The starting design was a 69-residue, three-helix minibinder modelled against a bacterial mRNA interferase.

Target sequence: MATFVPRKGDFVELSFRPDHGHEQHGRRPALVVSNDLFQRATGLCVVCPITRTDRKHPFHVPIPAGLGVDGVVLTDQVRSVDARAREARRLGRAPDALLDEVLAILDAVLF

Starting binder: MFEKLYKFAFDLLKEEAPDLTDEQASHKALLFVMFVFNDIEELVSEEEFKKLLRKKIKKKVKRWKKRKQ

The predicted pose of the binder on its target:
Amino acid sequence: MATFVPRKGDFVELSFRPDHGHEQHGRRPALVVSNDLFQRATGLCVVCPITRTDRKHPFHVPIPAGLGVDGVVLTDQVRSVDARAREARRLGRAPDALLDEVLAILDAVLF
Amino acid sequence: MFEKLYKFAFDLLKEEAPDLTDEQASHKALLFVMFVFNDIEELVSEEEFKKLLRKKIKKKVKRWKKRKQ
Repeated sequence: MATFVPRKGDFVELSFRPDHGHEQHGRRPALVVSNDLFQRATGLCVVCPITRTDRKHPFHVPIPAGLGVDGVVLTDQVRSVDARAREARRLGRAPDALLDEVLAILDAVLF
Repeated sequence: MFEKLYKFAFDLLKEEAPDLTDEQASHKALLFVMFVFNDIEELVSEEEFKKLLRKKIKKKVKRWKKRKQ
């Protein structure tokens, strides 16, 4: 039984599996945007990756200083993942304002 | 459960917005399913979930089509 169930608003660290070449060893931060009902029903969670490279894209949302996770949330790269298979670990919680902005952007790009 | 809800959303999106590529419809289907889960307080039947998906998808597509006319 998994001991960690990602919650909406968790910052998590996920394991990535590089296929070839230069990809560095593989734990990267992400913001969880799906709730625990989604996780329980599907076995998956929906995440937006986080990167330190801020290209000033309108849909990339900067993370406020002082949270232990830095960079921007890549809302345009939202994806589902098996958090257990990727050995997810909680890094902390996003402030409500950050989560709400990310969710608003995701809702706006539905159409 | 996810596979059935996802397929329902995907198929409805292709029906309501035929110009979507499969990749676009796939991506949007994931998000619609997620947002319905975010909107509910407790699990509902597959039938009820599909009703919520249909309502949300049709509302968004209708609003989008009006903005494009």

Helix 2 of the binder lay across a largely hydrophobic surface. At one end, its Phe37 met target Leu37, Phe38 and Ala41, while its Asn38 hydrogen-bonded to the backbone of target Val33 and Asn35. Binder Leu30, Leu31 and Met34 covered the middle, and Phe32 and Phe35 reached the target's C-terminal end. There, side chains from all three binder helices surrounded target Phe111, and binder Lys60 formed a salt bridge with target Asp107.

All structures and binding effects described here were computed, and none was measured. Each round made one or two replacements in the reference, the best design up to that point.

## Round 1: Phe37Leu and Glu41Trp

Binder Phe37 rested against target Leu37, Phe38 and Ala41, and its backbone hydrogen-bonded to target Asn35. Binder Glu41, in a loop, only grazed target Leu37. Phe37Leu with Glu41Trp yielded a binder predicted to grip far less firmly than the reference, which stayed in place.

The complex could not be modelled reliably, so there were no new contacts to interpret. Losing the aromatic ring or adding a bulky indole could each have hurt.

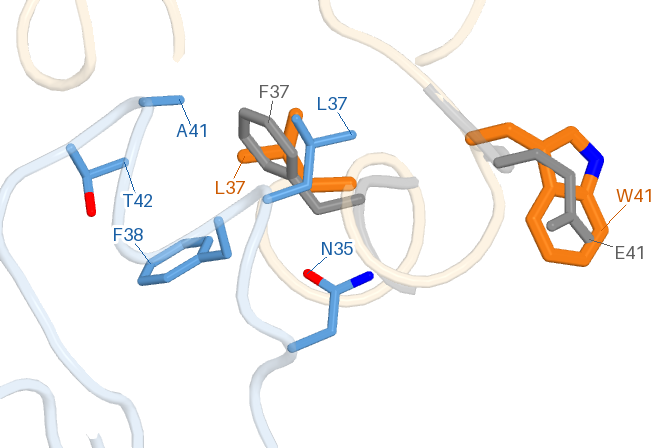
Phe37Leu and Glu41Trp near target Asn35, Leu37, Phe38 and Ala41, with old side chains in gray, new ones in orange and target residues in blue. Each close-up shows one of several predicted models, with close polar atoms joined by dashes; the text goes by what most predictions agree on, which may be fewer bonds.

## Round 2: Leu31Phe and Phe32Trp

Binder Leu31 touched target Val78 and Leu110, and binder Phe32 touched target Leu110 and Phe111. Set against the reference, Leu31Phe with Phe32Trp came out worse in predicted binding and was dropped.

Phe31 reached target Leu106 and Leu110 but left Val78, while Trp32 only brushed target Asp107 and Phe111. Binder Lys28 also lost its hydrogen bond to the backbone of target Val109. Enlarging two neighbours at once probably spoiled a close fit, though neither could be blamed individually.

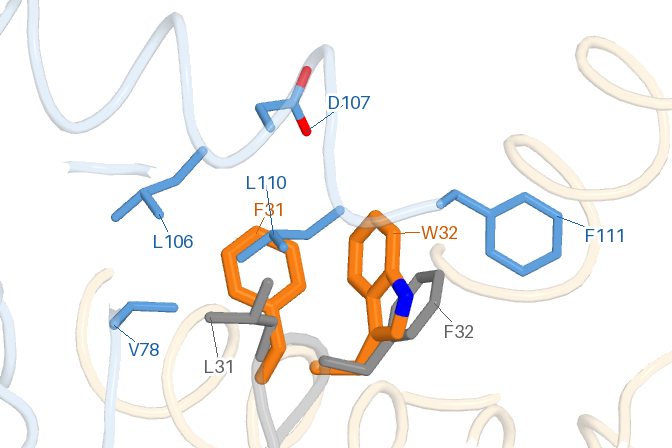
Leu31Phe and Phe32Trp with target Val78, Leu106, Asp107, Leu110 and Phe111.

## Round 3: Ala17Val and Leu30Met

Binder Ala17 touched target Phe111 from a loop, and binder Leu30 lay against target Arg79 and Ser80. With Ala17Val and Leu30Met, the predicted affinity rose, and this design became the reference.

Val17 kept the contact with target Phe111, offering it more nonpolar surface. Met30 met target Val46 and Arg79, perhaps because an unbranched, flexible chain could reach further than leucine. Either replacement might have supplied the gain. Binder Lys28 again lost its bond to target Val109, so that bond appeared dispensable.

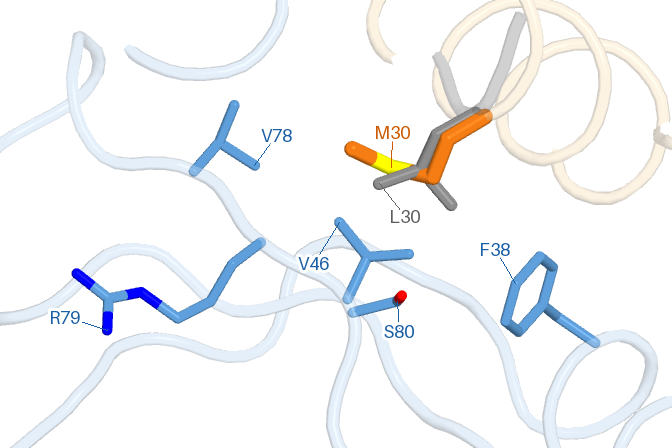
Leu30Met among target Phe38, Val46, Val78, Arg79 and Ser80.

## Round 4: Phe37Ala

The ring of binder Phe37 spanned target Leu37, Phe38 and Ala41. Phe37Ala gave a binder expected to hold the target less firmly than the reference, and it was not kept.

Ala37 retained the backbone hydrogen bond to target Asn35 and still touched target Phe38, but no longer reached Leu37 or Ala41. Binder Val33 made fuller contact with target Phe38 without making up the difference. A methyl group was probably too small to cover this patch.

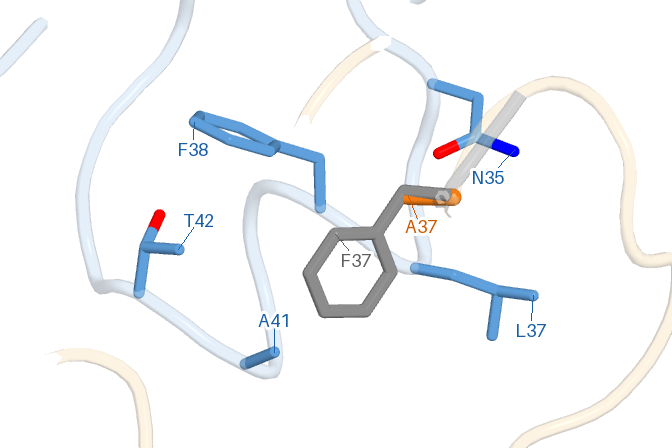
Phe37Ala beside target Asn35, Leu37, Phe38 and Ala41.

## Round 5: Lys56Arg and Trp64Tyr

Both positions were in binder helix 3, where Lys56 had no lasting contact with the target and Trp64 leaned on target Phe111. In the computed comparison, Lys56Arg with Trp64Tyr was about equivalent to the reference, which was retained.

Arg56 formed a salt bridge with target Asp107, and Tyr64 maintained the contact with target Phe111. Exposed salt bridges often add little because water competes for both charges, although a small gain and a small loss could also have cancelled.

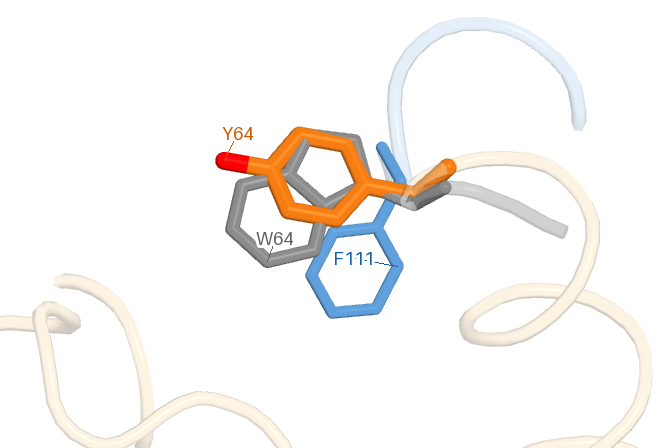
Trp64Tyr next to target Phe111.

## Round 6: Phe37Leu

This round changed only binder Phe37, the ring lying over target Leu37, Phe38 and Ala41. With Phe37Leu, the modelled affinity fell, so the phenylalanine stayed.

Like alanine, leucine kept the bond to target Asn35 and the contact with target Phe38 while giving up Leu37 and Ala41. Hydrophobicity alone seemed insufficient without the ring's breadth. The loss was smaller than in round 1, hinting that Glu41Trp had added to the damage there, though the reference had since changed.

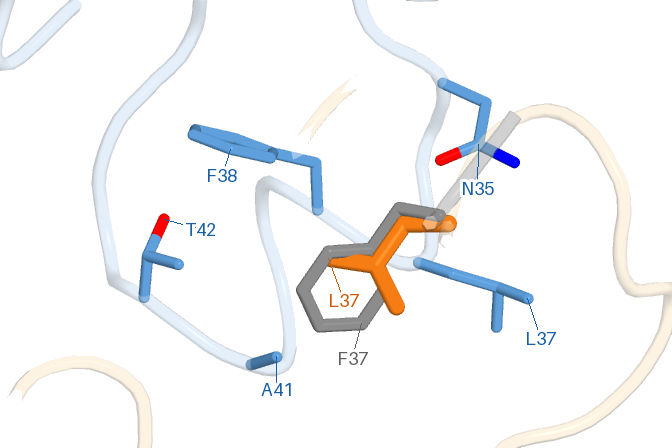
Phe37Leu with target Asn35, Leu37, Phe38 and Ala41.

## Round 7: Met1Ser

Met1, at the binder's N-terminus, made no persistent contact with the target. Met1Ser produced a binder predicted to grip more firmly, and it became the reference, carrying Val17 and Met30 along.

Ser1 did not engage the target either, so the contacts did not explain the gain. Serine often caps the start of a helix and might have steadied helix 1, but that was only a possibility.

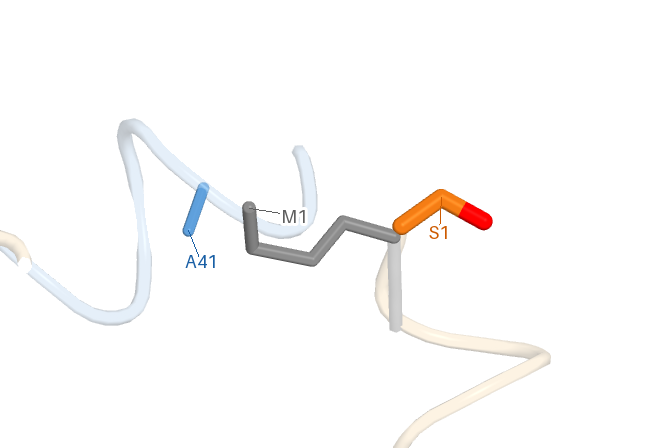
Met1Ser and target Ala41.

## Round 8: Phe37Glu

Binder Phe37 still covered the nonpolar side chains of target Leu37, Phe38 and Ala41. Compared with the reference, Phe37Glu was far worse in predicted binding and was discarded.

Glu37 kept the backbone bond to target Asn35 and touched target Leu37, but lost Phe38 and Ala41. Elsewhere, binder Met30 left target Arg79, and binder Lys56 gained a salt bridge with target Asp107. Putting a carboxylate against a greasy surface probably added a desolvation cost to the loss of the ring, which would explain why it fared worse than alanine or leucine.

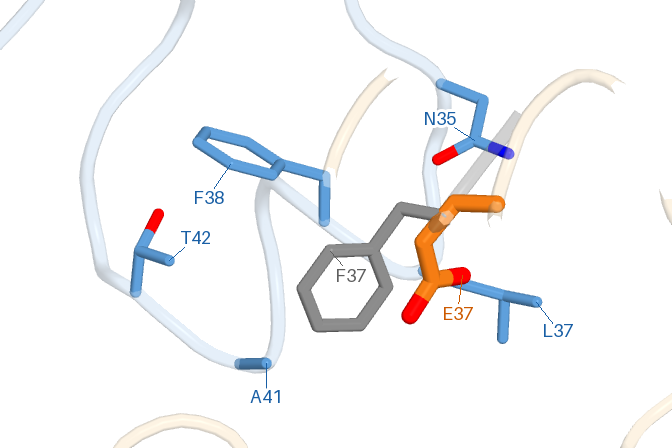
Phe37Glu facing target Asn35, Leu37, Phe38 and Ala41.

## Round 9: Met34Ala and Phe37Leu

Binder Met34 nestled among target Val33, Ser34, Phe38 and Val46, one helical turn from binder Phe37 and its contacts with target Leu37, Phe38 and Ala41. With Met34Ala and Phe37Leu, the computed affinity fell sharply, and neither was kept.

Ala34 touched only target Phe38, while the binder's new Leu37 met target Leu37 and Phe38. Binder Met30 shifted from target Val46 and Arg79 to Phe38, and binder Lys28 lost its backbone bond to target Leu110, though the Lys56 salt bridge reappeared. Since Phe37Leu alone had cost less, shortening Met34 probably deepened the loss by leaving a gap in the interface.

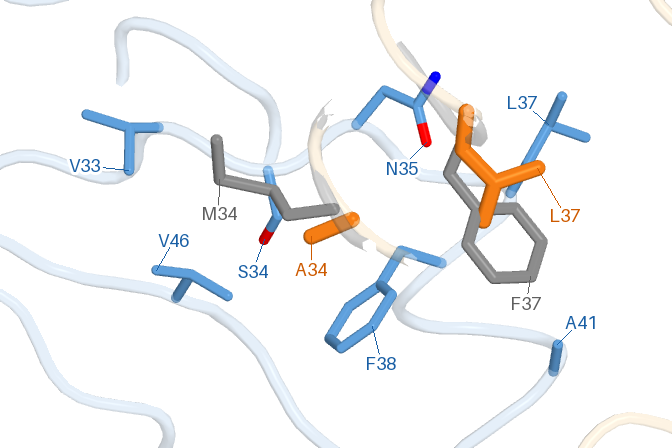
Met34Ala and Phe37Leu with target Val33, Ser34, Leu37, Phe38, Ala41 and Val46.

## Round 10: Lys68Leu

Binder Lys68, near the end of helix 3, had no regular partner on the target. Lys68Leu yielded a binder predicted to grip about as firmly as the reference, and it was not adopted.

Leu68 found no partner either. The added hydrophobic side chain presumably had nothing within reach to bury itself against.

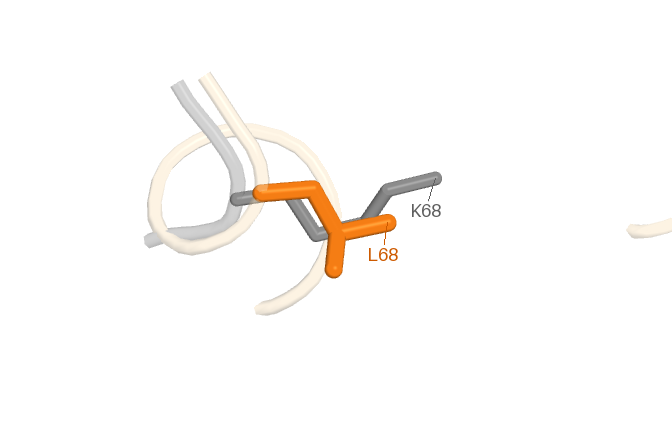
Lys68Leu, with no target residue close enough to be drawn.

## Round 11: Glu41Gly

Binder Glu41 sat at the rim of the interface, just skimming target Leu37. Glu41Gly came out roughly level with the reference in predicted binding, so the reference stood.

Gly41 had the same marginal contact. Removing the whole side chain without penalty suggested that the glutamate contributed little.

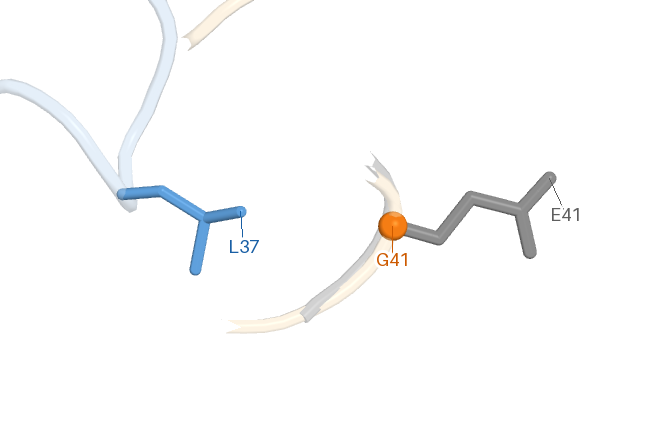
Glu41Gly near target Leu37.

## Round 12: Val33Ile

Binder Val33, in helix 2, made only glancing contact with target Phe38. With Val33Ile, the expected affinity stayed about where it was, and valine was retained.

Ile33 did settle against target Phe38. Its extra carbon probably buried too little surface to matter, so a fuller contact did not amount to a better design.

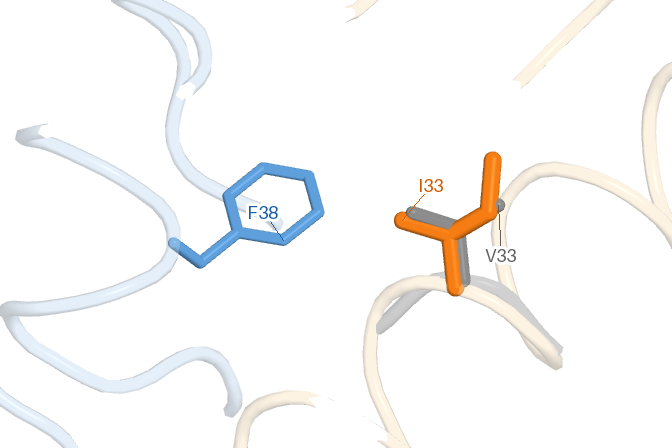
Val33Ile beside target Phe38.

## Round 13: Val33Ile and Glu41Gly

This round combined replacements at binder Val33 and Glu41, which lightly touched target Phe38 and Leu37, respectively. Val33Ile with Glu41Gly gave a binder modelled to hold on about as firmly as the reference, and the pair was left behind.

Ile33 again rested on target Phe38, and Gly41 skimmed target Leu37. Two individually neutral changes showed no sign of cooperating.

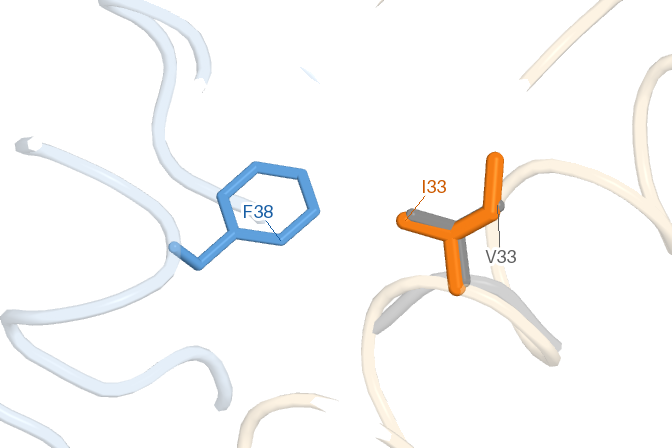
Val33Ile and target Phe38 in the double replacement.

## Round 14: Phe32His and Arg67Met

Binder Phe32 pressed against target Leu110 and Phe111, and binder Arg67 hydrogen-bonded to the backbone of that same Phe111. Relative to the reference, Phe32His with Arg67Met was worse in computed binding and was rejected.

His32 still touched both target residues, but Met67 lost hold of the target. A more polar ring likely suited these nonpolar neighbours less well, and methionine could not donate the arginine's hydrogen bond. Their separate costs remained unknown.

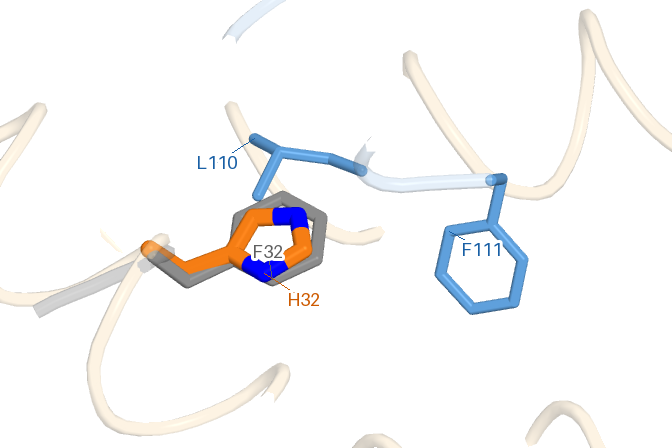
Phe32His against target Leu110 and Phe111.

## Round 15: Phe2Tyr and Glu41Val

Binder Phe2, in helix 1, touched target Phe38, Thr42 and Leu44, while binder Glu41 grazed target Leu37. With Phe2Tyr and Glu41Val, the predicted affinity was essentially unchanged, and so was the reference.

Tyr2 kept only target Thr42, and Val41 stayed marginal. The lost contacts seemed to carry little weight, unless the valine offset them.

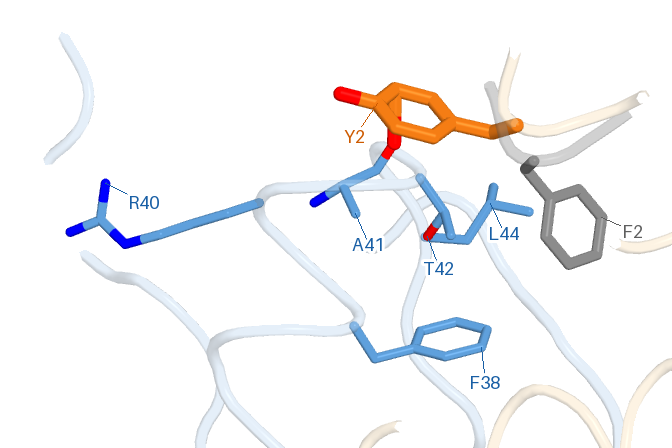
Phe2Tyr near target Phe38, Thr42 and Leu44.

## Round 16: Leu13Asn

Binder Leu13, also in helix 1, was part of the cluster around target Phe111. Leu13Asn yielded a binder expected to grip about as firmly as the reference, and it was not carried forward.

Asn13 made only faint contact with that ring. Binder Val17, Phe32, Val61 and Trp64 may have covered it well enough without the leucine.

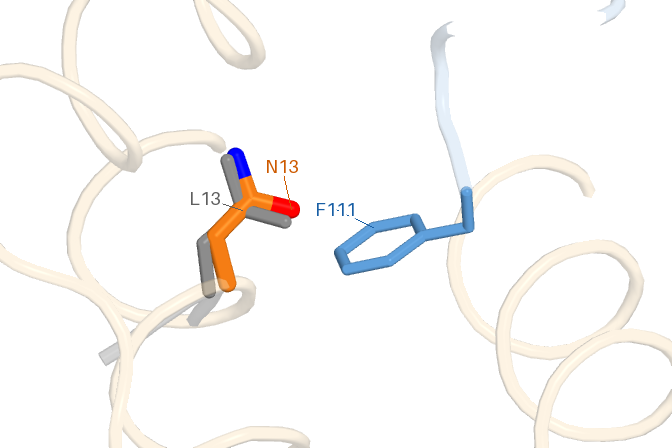
Leu13Asn next to target Phe111.

## Round 17: Lys28Tyr and Glu41Arg

Binder Lys28 hydrogen-bonded to the backbone of target Leu110 and lay along target Phe111, while binder Glu41 was at the fringe of target Leu37. Lys28Tyr with Glu41Arg proved about equivalent to the reference in predicted binding, and neither was adopted.

Tyr28 rested on target Leu110 and Phe111 without the hydrogen bond, possibly trading it evenly for nonpolar contact. Arg41 remained peripheral despite the reversed charge.

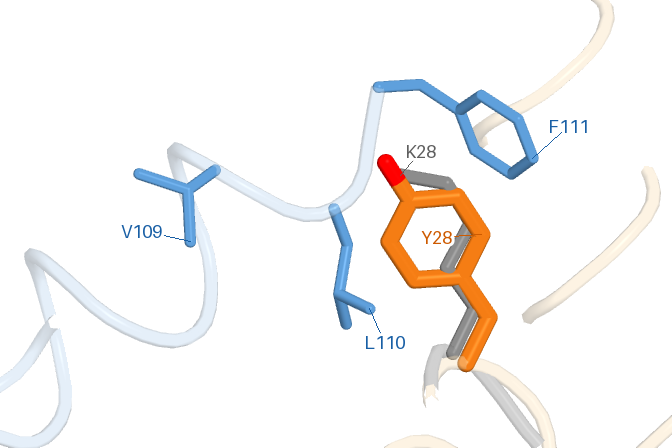
Lys28Tyr with target Val109, Leu110 and Phe111.

## Round 18: Glu42Lys and Val61Gln

Binder Glu42, in a loop, brushed target Leu37, and binder Val61, in helix 3, sat against target Phe111. With Glu42Lys and Val61Gln, the modelled affinity fell, and the reference was kept.

Lys42 stayed marginal, and Gln61 hardly reached target Phe111. Binder Lys28 and Arg67 also lost their contacts with that residue. New contacts from binder Val33, Phe35 and Lys60, to target Phe38, Leu103 and Phe111 respectively, did not compensate. The polar glutamine may have disturbed the cluster, though the charge reversal at position 42 was not tested separately.

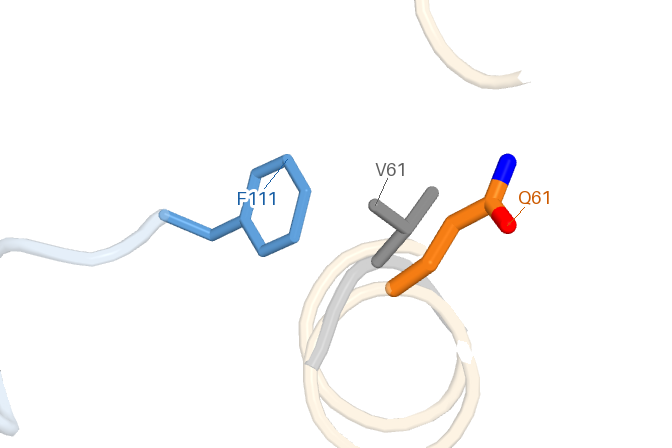
Val61Gln beside target Phe111.

## The best design and what the target wants

The best design overall came from round 7 and carried Met1Ser, Ala17Val and Leu30Met. It was predicted to bind far better than the start, with a confidently modelled interface.

Final binder: SFEKLYKFAFDLLKEEVPDLTDEQASHKAMLFVMFVFNDIEELVSEEEFKKLLRKKIKKKVKRWKKRKQ

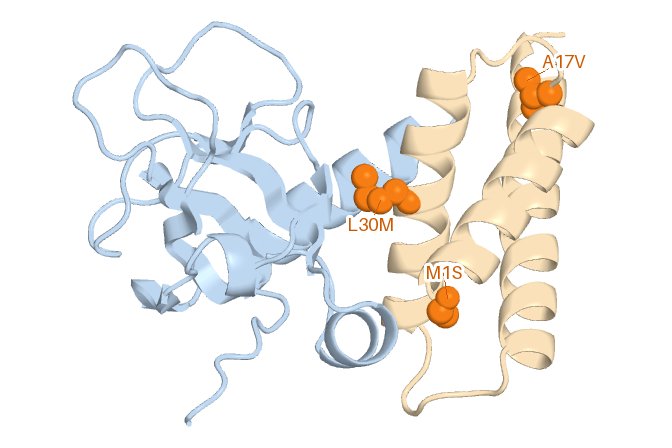
The final complex, with the target in pale blue, the binder in pale orange and the side chains that differ from the start as orange spheres.

The predictions favored a nonpolar face on binder helix 2, with side chains sized to fit. The clearest preference was for phenylalanine at binder position 37, over target Leu37, Phe38 and Ala41, where smaller side chains lost ground and a negative charge lost much more. Paired replacements also supported a long hydrophobic residue at binder position 34, Met30 near target Val46 and Arg79, and the original Leu31 and Phe32 against target Leu110.

Around target Phe111, the predictions favored keeping binder Val17, Phe32, Val61 and Arg67, although each was changed only in a pair. Serine was preferred to methionine at binder position 1, for reasons the contacts did not reveal. Binder Phe35, Asn38 and Lys60 made close contacts but were never replaced, so their importance went untested.

Binder positions 13, 33 and 68 tolerated the changes tried, as did position 41 apart from the doubt over tryptophan, but none offered a predicted gain. The predictions argued against shrinking or charging the central hydrophobic residues, enlarging positions 31 and 32 together, or relying on an extra salt bridge to target Asp107 to make up for lost packing.